A loop tyrosine is the landmark of this site on a GNAT family acetyltransferase from Pseudomonas. Acidic residues follow it along the same loop, a nearby helix offers a methionine and an arginine, and a separate stretch contributes leucines and a serine.

Target sequence: MSIAQHLKVSPLGNLDSLMESLRAEGLPYADLHEPERHFFAFHQDDQPVGYVGVEGSTADRLLRSFLIFPSHRGGGLGSEALKSVEALLVGHGVKSLHLLTNTAAPFFERHGFEHRDRAAAPSAIQGTLEFRSLCPATASYMTKRIA

The starting design is a helical minibinder of 87 residues: NRNLTEEDEEFIREMVEEMAEHIPGLREIRPEAEEFFRENLSSPTLRHLRRVAREMSEEKRREFYRDLAEQNRPGFERIMEALERAR

Backbone model:
Amino acid sequence: MSIAQHLKVSPLGNLDSLMESLRAEGLPYADLHEPERHFFAFHQDDQPVGYVGVEGSTADRLLRSFLIFPSHRGGGLGSEALKSVEALLVGHGVKSLHLLTNTAAPFFERHGFEHRDRAAAPSAIQGTLEFRSLCPATASYMTKRIA
Amino acid sequence: NRNLTEEDEEFIREMVEEMAEHIPGLREIRPEAEEFFRENLSSPTLRHLRRVAREMSEEKRREFYRDLAEQNRPGFERIMEALERAR
Repeated sequence: MSIAQHLKVSPLGNLDSLMESLRAEGLPYADLHEPERHFFAFHQDDQPVGYVGVEGSTADRLLRSFLIFPSHRGGGLGSEALKSVEALLVGHGVKSLHLLTNTAAPFFERHGFEHRDRAAAPSAIQGTLEFRSLCPATASYMTKRIA
Repeated sequence: NRNLTEEDEEFIREMVEEMAEHIPGLREIRPEAEEFFRENLSSPTLRHLRRVAREMSEEKRREFYRDLAEQNRPGFERIMEALERAR
């Protein structure tokens, strides 16, 4: 307990470092400055360890740009980061999270996300640029009710 | 978007031209690809991408356009597929 990780989540103002990380990871970065995108950094002991993005303005939000830096992977930070951002979003009235993933489905399954057909996504989520263009057709759609 | 500047429009044309070096068939759908960006990217986004590209050397800028092309490849392929079905 006393050695538990204490992640802080804080808004990003400047997105240049995020863009560089997303390019390196092969994640969507062409639309970061579009409206209704909010990005956050995770810090452990004042050191940046990763990012997450949240898109939308309704009770349904797209979770995107979720990553832990390679040097910090393998220690459970991804699980702590997800829990932290879900708590933040519940506090902002979010009811459900939605995402597209190629490689991280087992991780999200362990955290209560379920696979669904893309056609079943809310219209606001289907209208996102990730759903319409930036993510390949092979990416799995997953969703979780968080409140 | 309706608020695009002339510089934004010129940058869209530049992006599609540079991306066409990396995406087979993109030249054949150039008007549709340009319209896609016009409809989906705002002036602030285009301005940011333009500034990032301008700060790069020519070699790094070609890499940037290649990466951007790959990111948009699924969207371009959907456009190509839709046009094929319409024939």

All structures and effects on binding described here come from a model that predicts structures, and none from an experiment.

The binder's second helix meets target L129, R132 and S133. Its third helix faces target D16, M19, H33 and E34, and its fourth runs from target R23 past the tyrosine, Y29, to S133. Each design mutates the reference, meaning the best binder so far, which is initially the starting design.

## Design 1: N40R and H48Q

What happens with N40R in the binder's second helix and H48Q in its third?

Prediction: Computed binding goes down sharply. In the reference, binder N40 rests against target L129 and hydrogen bonds to R132, while binder H48 hydrogen bonds to target D16 and H33 and lies against M19. The variant cannot be placed reliably, and the effects of the mutations cannot be separated.

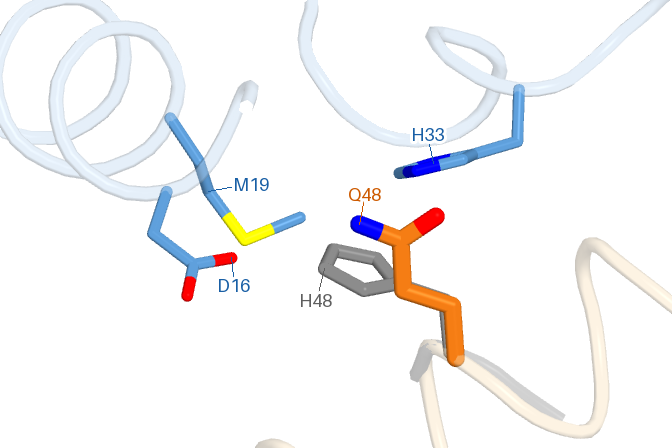
H48Q overlaid on the reference pose, with the old side chain in gray, the new one in orange and target D16, M19 and H33 in blue. Throughout, dashed lines are the polar contacts of just the one model drawn; the description keeps to bonds found in a majority of the models.

## Design 2: H48Q and L68Y

How does H48Q fare alongside L68Y in the fourth helix?

Prediction: Predicted affinity is much lower. Binder L68 normally sits against target Y29 and A30, its backbone hydrogen bonding to Y29. Tyrosine may crowd that spot, or glutamine may fail to replace the histidine's contacts, but no dependable complex emerges to settle the matter.

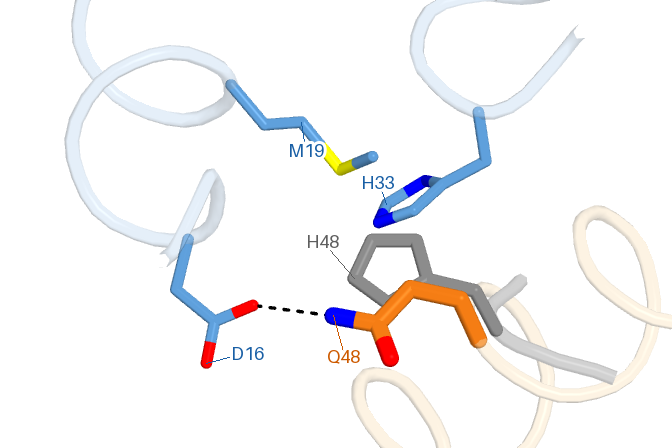
H48Q with target D16, M19 and H33.

## Design 3: L68P

What does L68P do on its own?

Prediction: Computed binding falls steeply, and the binder's position becomes uncertain. Proline removes the leucine surface that meets target Y29 and A30. It also lacks the backbone NH that helical hydrogen bonding needs, so it probably distorts the fourth helix.

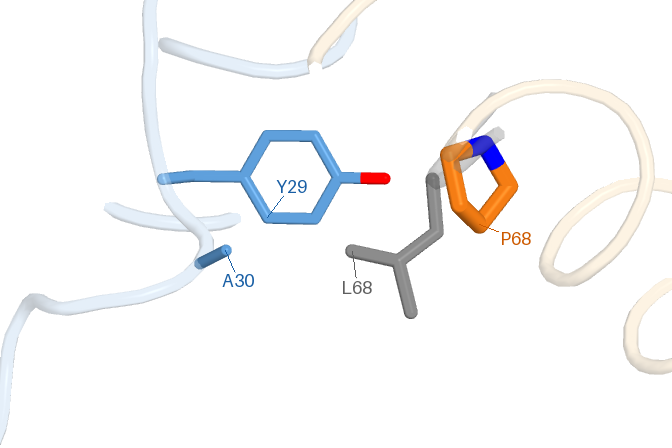
L68P overlaid on the reference pose beside target Y29 and A30.

## Design 4: N40R and L41Y

What if N40R is paired with L41Y in the adjoining loop?

Prediction: The pair gives far lower predicted affinity. Binder L41 only brushes target A30, E34 and L129, and the variant has no trustworthy placement. Arginine at binder position 40 could repel target R132, which would also fit design 1, although neither design isolates it.

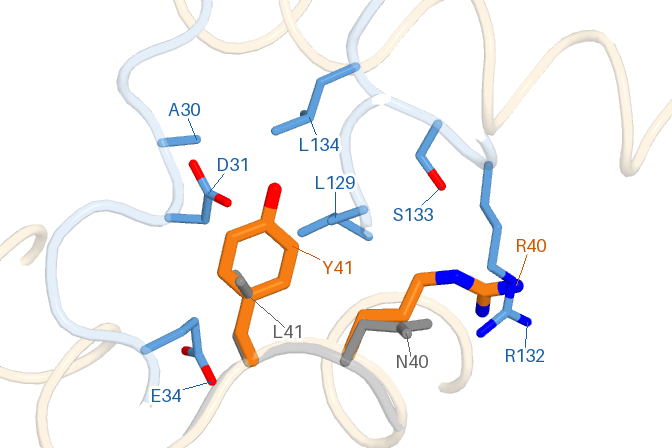
N40R and L41Y amid target A30, D31, E34, L129 and R132.

## Design 5: E63Q

Does removing a charge from the fourth helix with E63Q matter?

Prediction: Computed binding goes down. Binder E63 grazes target R23, whereas glutamine keeps no consistent contact. Opposite charges attract even without close packing, so the loss of that attraction is a plausible cause.

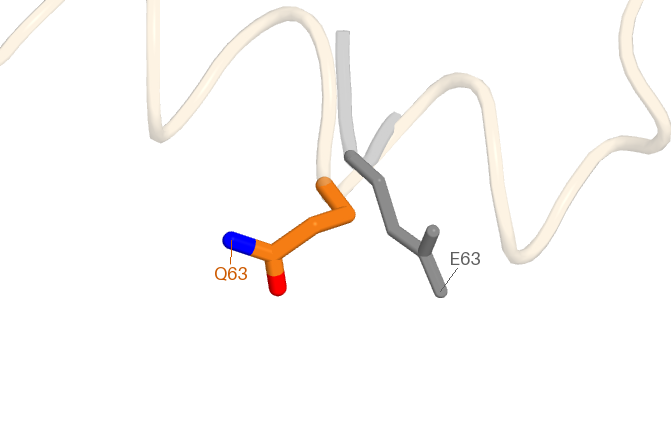
E63Q, with no target residue near enough to draw.

## Design 6: N72L

How does N72L, a nonpolar replacement in the fourth helix, affect binding?

Prediction: Predicted affinity is higher, and N72L enters the reference. The asparagine lightly touches target A30, S133 and L134, and the leucine only skims L134. Elsewhere, binder L41 settles against target D31. The sparse local contacts do not explain the gain, which may reflect a shift in how the binder sits.

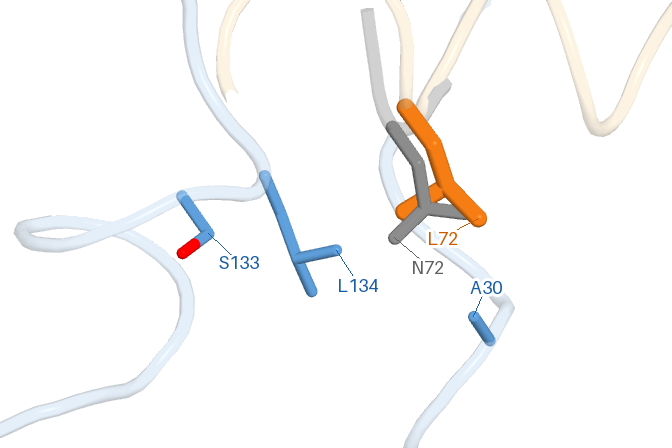
N72L near target A30, S133 and L134.

## Design 7: H48R

What follows from H48R in the third helix?

Prediction: There is a large drop in computed binding. Arginine could in principle pair with target D16, yet no reliable arrangement appears. A long, flexible side chain may be a poor substitute for a ring that lies against target M19 and H33 while hydrogen bonding.

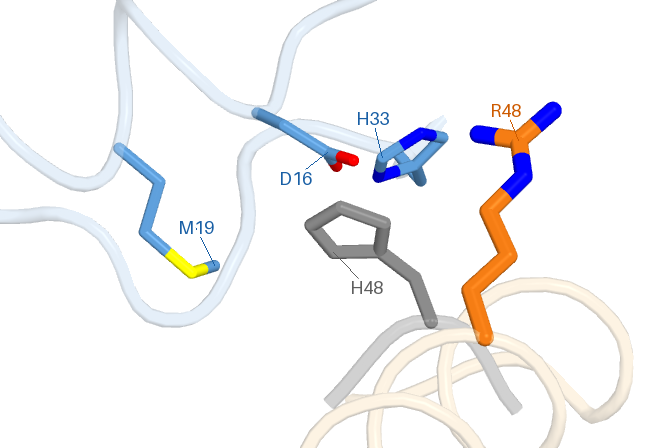
H48R overlaid on the reference pose with target D16, M19 and H33.

## Design 8: L41F and P74N

What comes of combining L41F in the loop with P74N in the fourth helix?

Prediction: Computed binding goes up, and both mutations join N72L in the reference. Where binder L41 leans on target D31, F41 also covers A30 and L129. Binder P74 lies against target P136, while N74 meets S133 and hydrogen bonds to the C135 backbone.

Elsewhere, binder L68 gains contact with target A30, and the binder's G75 backbone bonds to target S133. Binder F36 leaves target L129 and S133, and binder H48 leaves target M19. Broader aromatic packing or a more regular helix could help, but neither mutation can be credited alone.

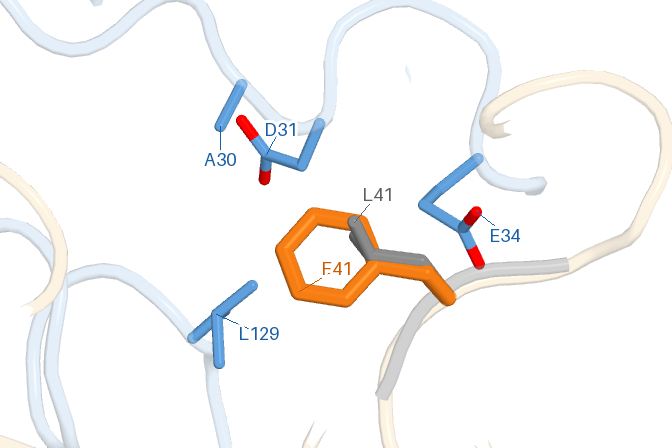
L41F with target A30, D31, E34 and L129.

## Design 9: R78Y

Late in the fourth helix, what is the effect of R78Y?

Prediction: Predicted affinity is lower. Binder R78 sits near the like charge of target R118, but hydrogen bonds to the backbone of target F131 and R132. Tyrosine makes no lasting contact, suggesting that those bonds outweigh any repulsion.

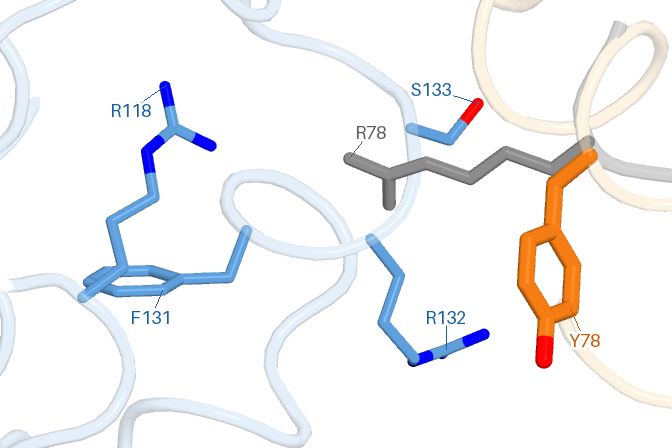
R78Y near target R118, F131, R132 and S133.

## Design 10: M56L and F64S

How does the binder respond to M56L in a loop and F64S in the fourth helix?

Prediction: Its computed binding goes far down. Binder M56 scarcely reaches target R23, whereas F64 spreads across target M19, R23 and Y29. Serine cannot cover that area, making F64S the likelier cause, though the mutations are not separated and the new complex is uncertain.

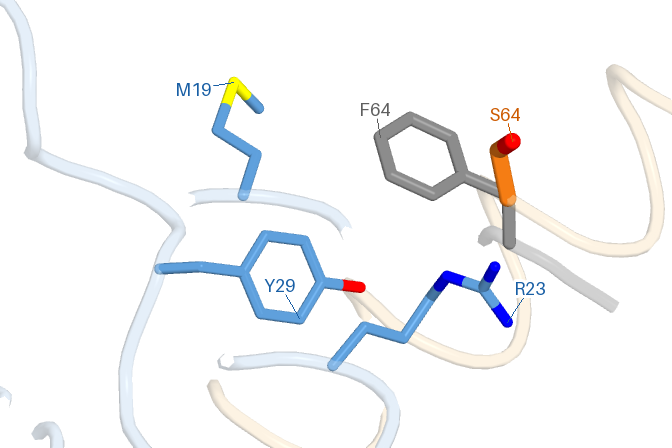
F64S facing target M19, R23 and Y29.

## Design 11: T45Y

What does T45Y do early in the third helix?

Prediction: Predicted affinity ends up much lower. Binder T45 hydrogen bonds to the backbone and side chain of target E34. Tyrosine retains a hydroxyl but holds it much farther out, probably beyond where those bonds can form. The model finds no convincing way to seat this variant.

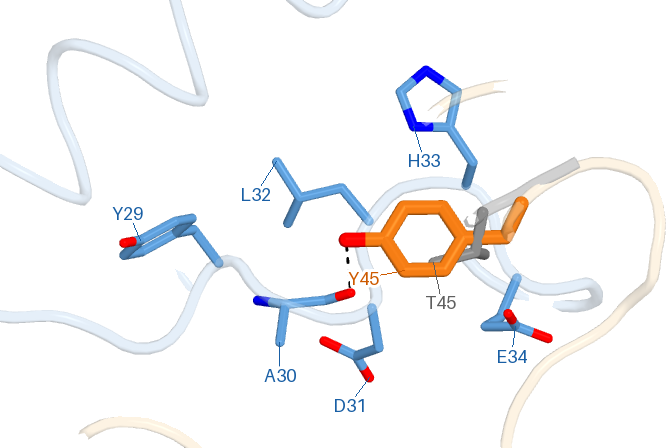
T45Y beside the target stretch from Y29 to E34.

## Design 12: G75N

What happens when G75N adds a side chain to the fourth helix?

Prediction: Computed binding drops a long way. The backbone of binder G75 hydrogen bonds to target S133, and asparagine instead uses its side chain to bond with and press against that serine. Although some other contacts form, binder F64 loses target Y29 and binder L68 loses target A30. Glycine may allow a close approach that the rest of the helix depends on.

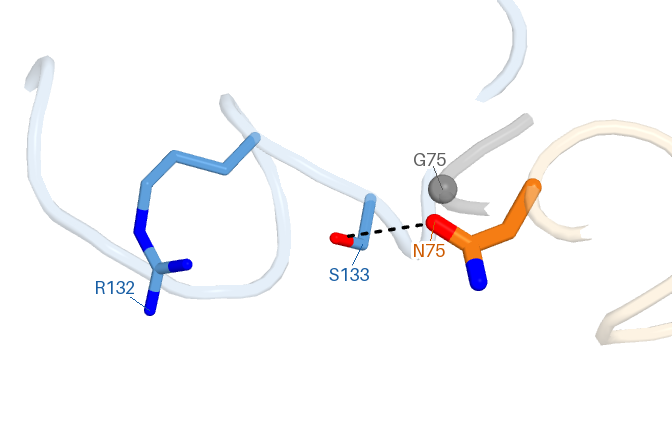
G75N next to target R132 and S133.

## Design 13: L49Y

How does L49Y in the third helix compare with the reference?

Prediction: It has far lower predicted affinity. Binder L49 just grazes target M19 and A30, while tyrosine rests on A30 and hydrogen bonds to the Y29 and A30 backbone. However, binder T45 loses its bond to the target E34 backbone, and binder H48 loses its bonds to target D16 and H33. The added bulk seems to displace more valuable contacts.

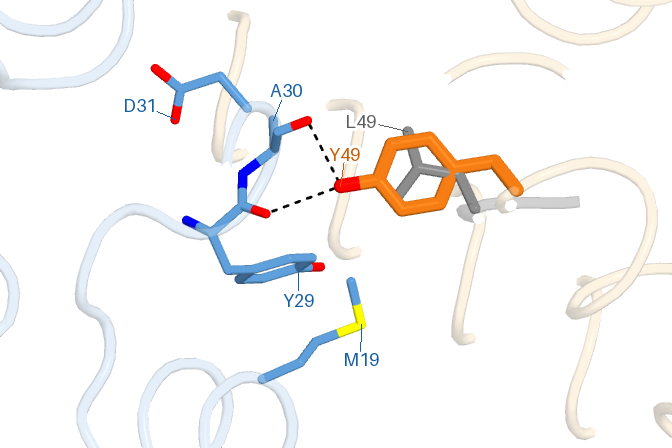
L49Y with target M19, Y29, A30 and D31.

## Design 14: H48Y

What does exchanging one ring for another with H48Y bring?

Prediction: Computed binding goes up, so H48Y is carried forward in the reference. Binder H48 hydrogen bonds to target D16 and H33. Tyrosine gives up the H33 bond but still lies against that residue, keeps a bond to D16 and reaches M19. A ring with a polar tip appears to suit this mixed surface, consistent with the poor showing of arginine and of the designs containing glutamine here.

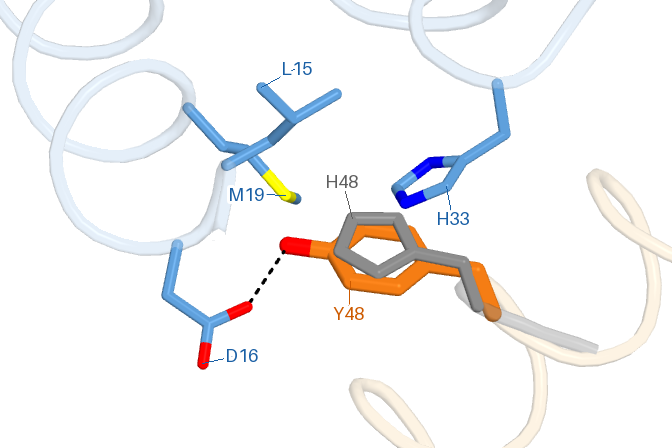
H48Y among target L15, D16, M19 and H33.

## Design 15: L72Y and N74S

What results from L72Y and N74S together in the fourth helix?

Prediction: Predicted affinity is substantially lower. In the current reference, binder L72 contacts target L134 and its backbone hydrogen bonds to S133. Tyrosine keeps only the L134 contact. Binder N74 rests against target S133, whereas serine merely brushes S133 and P136. Among other shifts, binder L68 loses target A30. Either mutation could be unsettling the fit around this target loop.

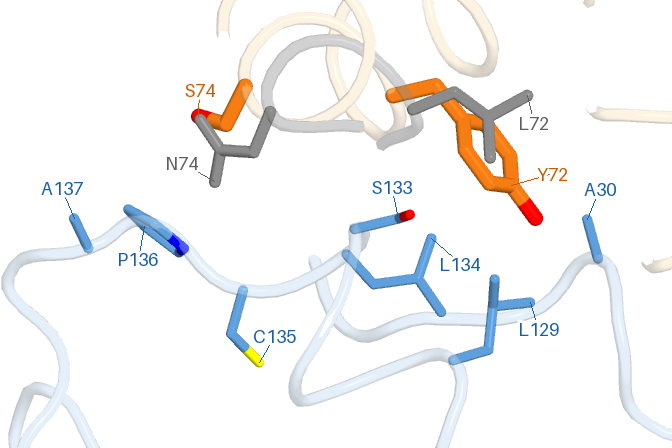
L72Y and N74S with target A30, L129 and S133 through A137.

## Design 16: T45H

How does histidine fare in the third helix, as T45H?

Prediction: Computed binding goes down markedly. Histidine touches target residues from A30 to E34 and hydrogen bonds to the A30 and H33 backbone. Yet the threonine's bonds to target E34 disappear, and binder F64 loses target Y29. As with T45Y, a ring seems unable to replace a small, well-placed hydroxyl group.

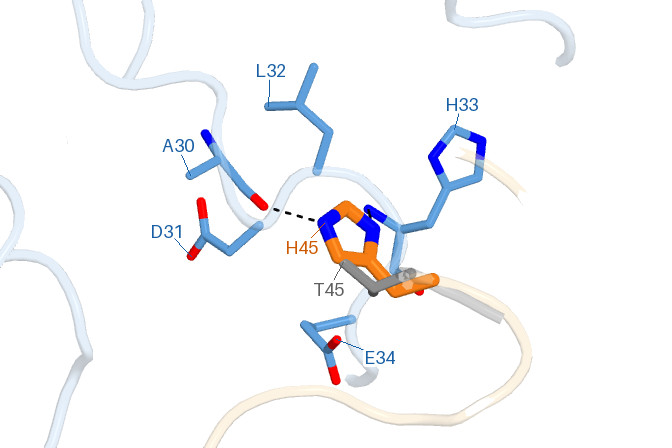
T45H along target A30, D31, L32, H33 and E34.

## Design 17: D67Q and L72Q

What do the mutations D67Q and L72Q do in the fourth helix?

Prediction: They leave predicted affinity far lower. Binder position 67 trades a salt bridge with target R23 for packing and a hydrogen bond with Y29. Binder Q72 hydrogen bonds to target S133 but lacks the leucine's contact with L134. Losing the charge pair, the nonpolar contact or both could account for the decline.

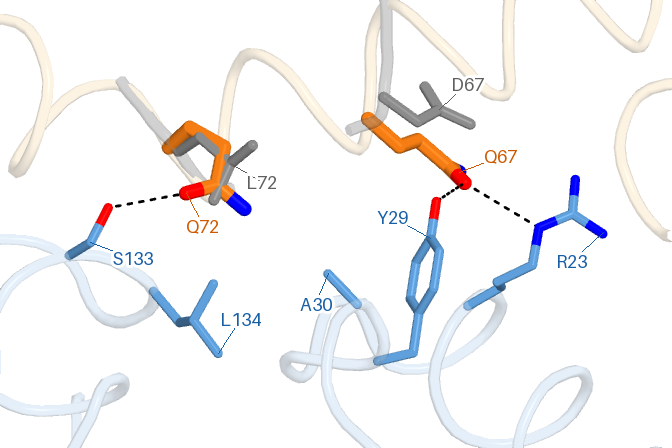
D67Q and L72Q with target R23, Y29, A30, S133 and L134.

## Design 18: L49R

What if L49R places a positive charge in the third helix?

Prediction: Computed binding falls heavily. Binder L49 makes only glancing contact with target A30, and the arginine variant has no dependable placement. Taken with L49Y, this suggests little room for a larger, more polar side chain.

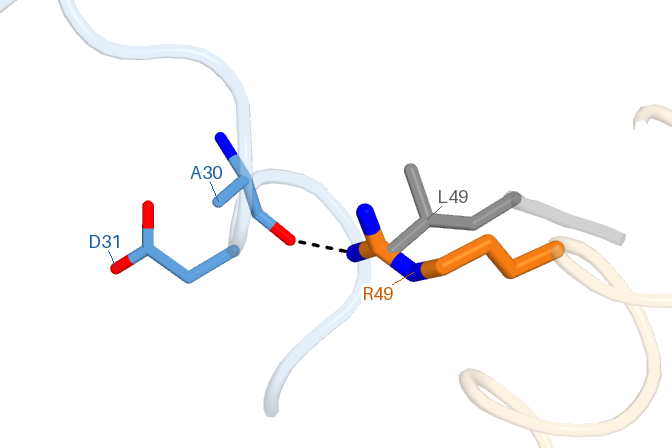
L49R near target A30 and D31.

## What this target wants

The best binder overall is design 14, carrying L41F, H48Y, N72L and P74N. Its predicted affinity is much higher than that of the starting design, and its interface is modelled with confidence.

Final sequence: NRNLTEEDEEFIREMVEEMAEHIPGLREIRPEAEEFFRENFSSPTLRYLRRVAREMSEEKRREFYRDLAEQLRNGFERIMEALERAR

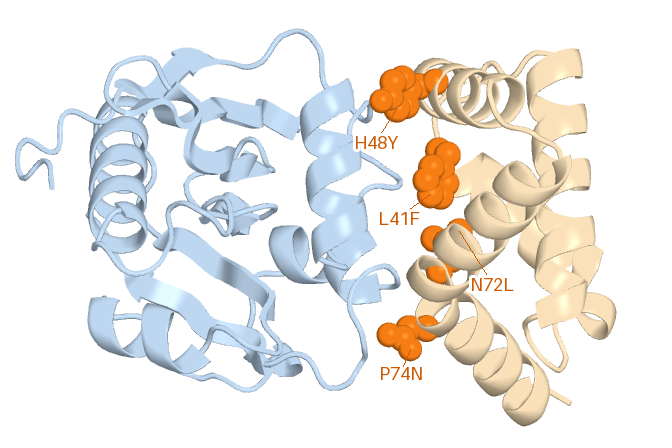
The final complex, with the target in pale blue, the binder in pale orange and the side chains changed by L41F, H48Y, N72L and P74N as orange spheres.

The predictions favor small hydroxyl side chains, binder S42 and T45, at target E34. Against the target helix, they favor an aromatic hydrogen bond donor, binder Y48, spanning D16, M19 and the nearby H33. Binder V52 adds nonpolar contact with target M19, and salt bridges join binder R51 to target D16 and binder D67 to target R23.

Around target Y29 and A30, the favored binder offers nonpolar F64 and L68, with Q71 bonding to the target backbone. Toward target L129 through L134, it uses neutral N40, nonpolar L72, tiny G75 and the long reach of R78. Binder F41 and N74 are favored as a pair.

The predictions argue against rings at binder position 45, arginine at 48, larger polar residues at 49, proline at 68 and added bulk at 75. They also favor keeping the charges of binder E63 and R78. Extra contacts tend to bring no predicted benefit when they come at the cost of the hydrogen bonds to target E34 or the packing around target Y29 and A30.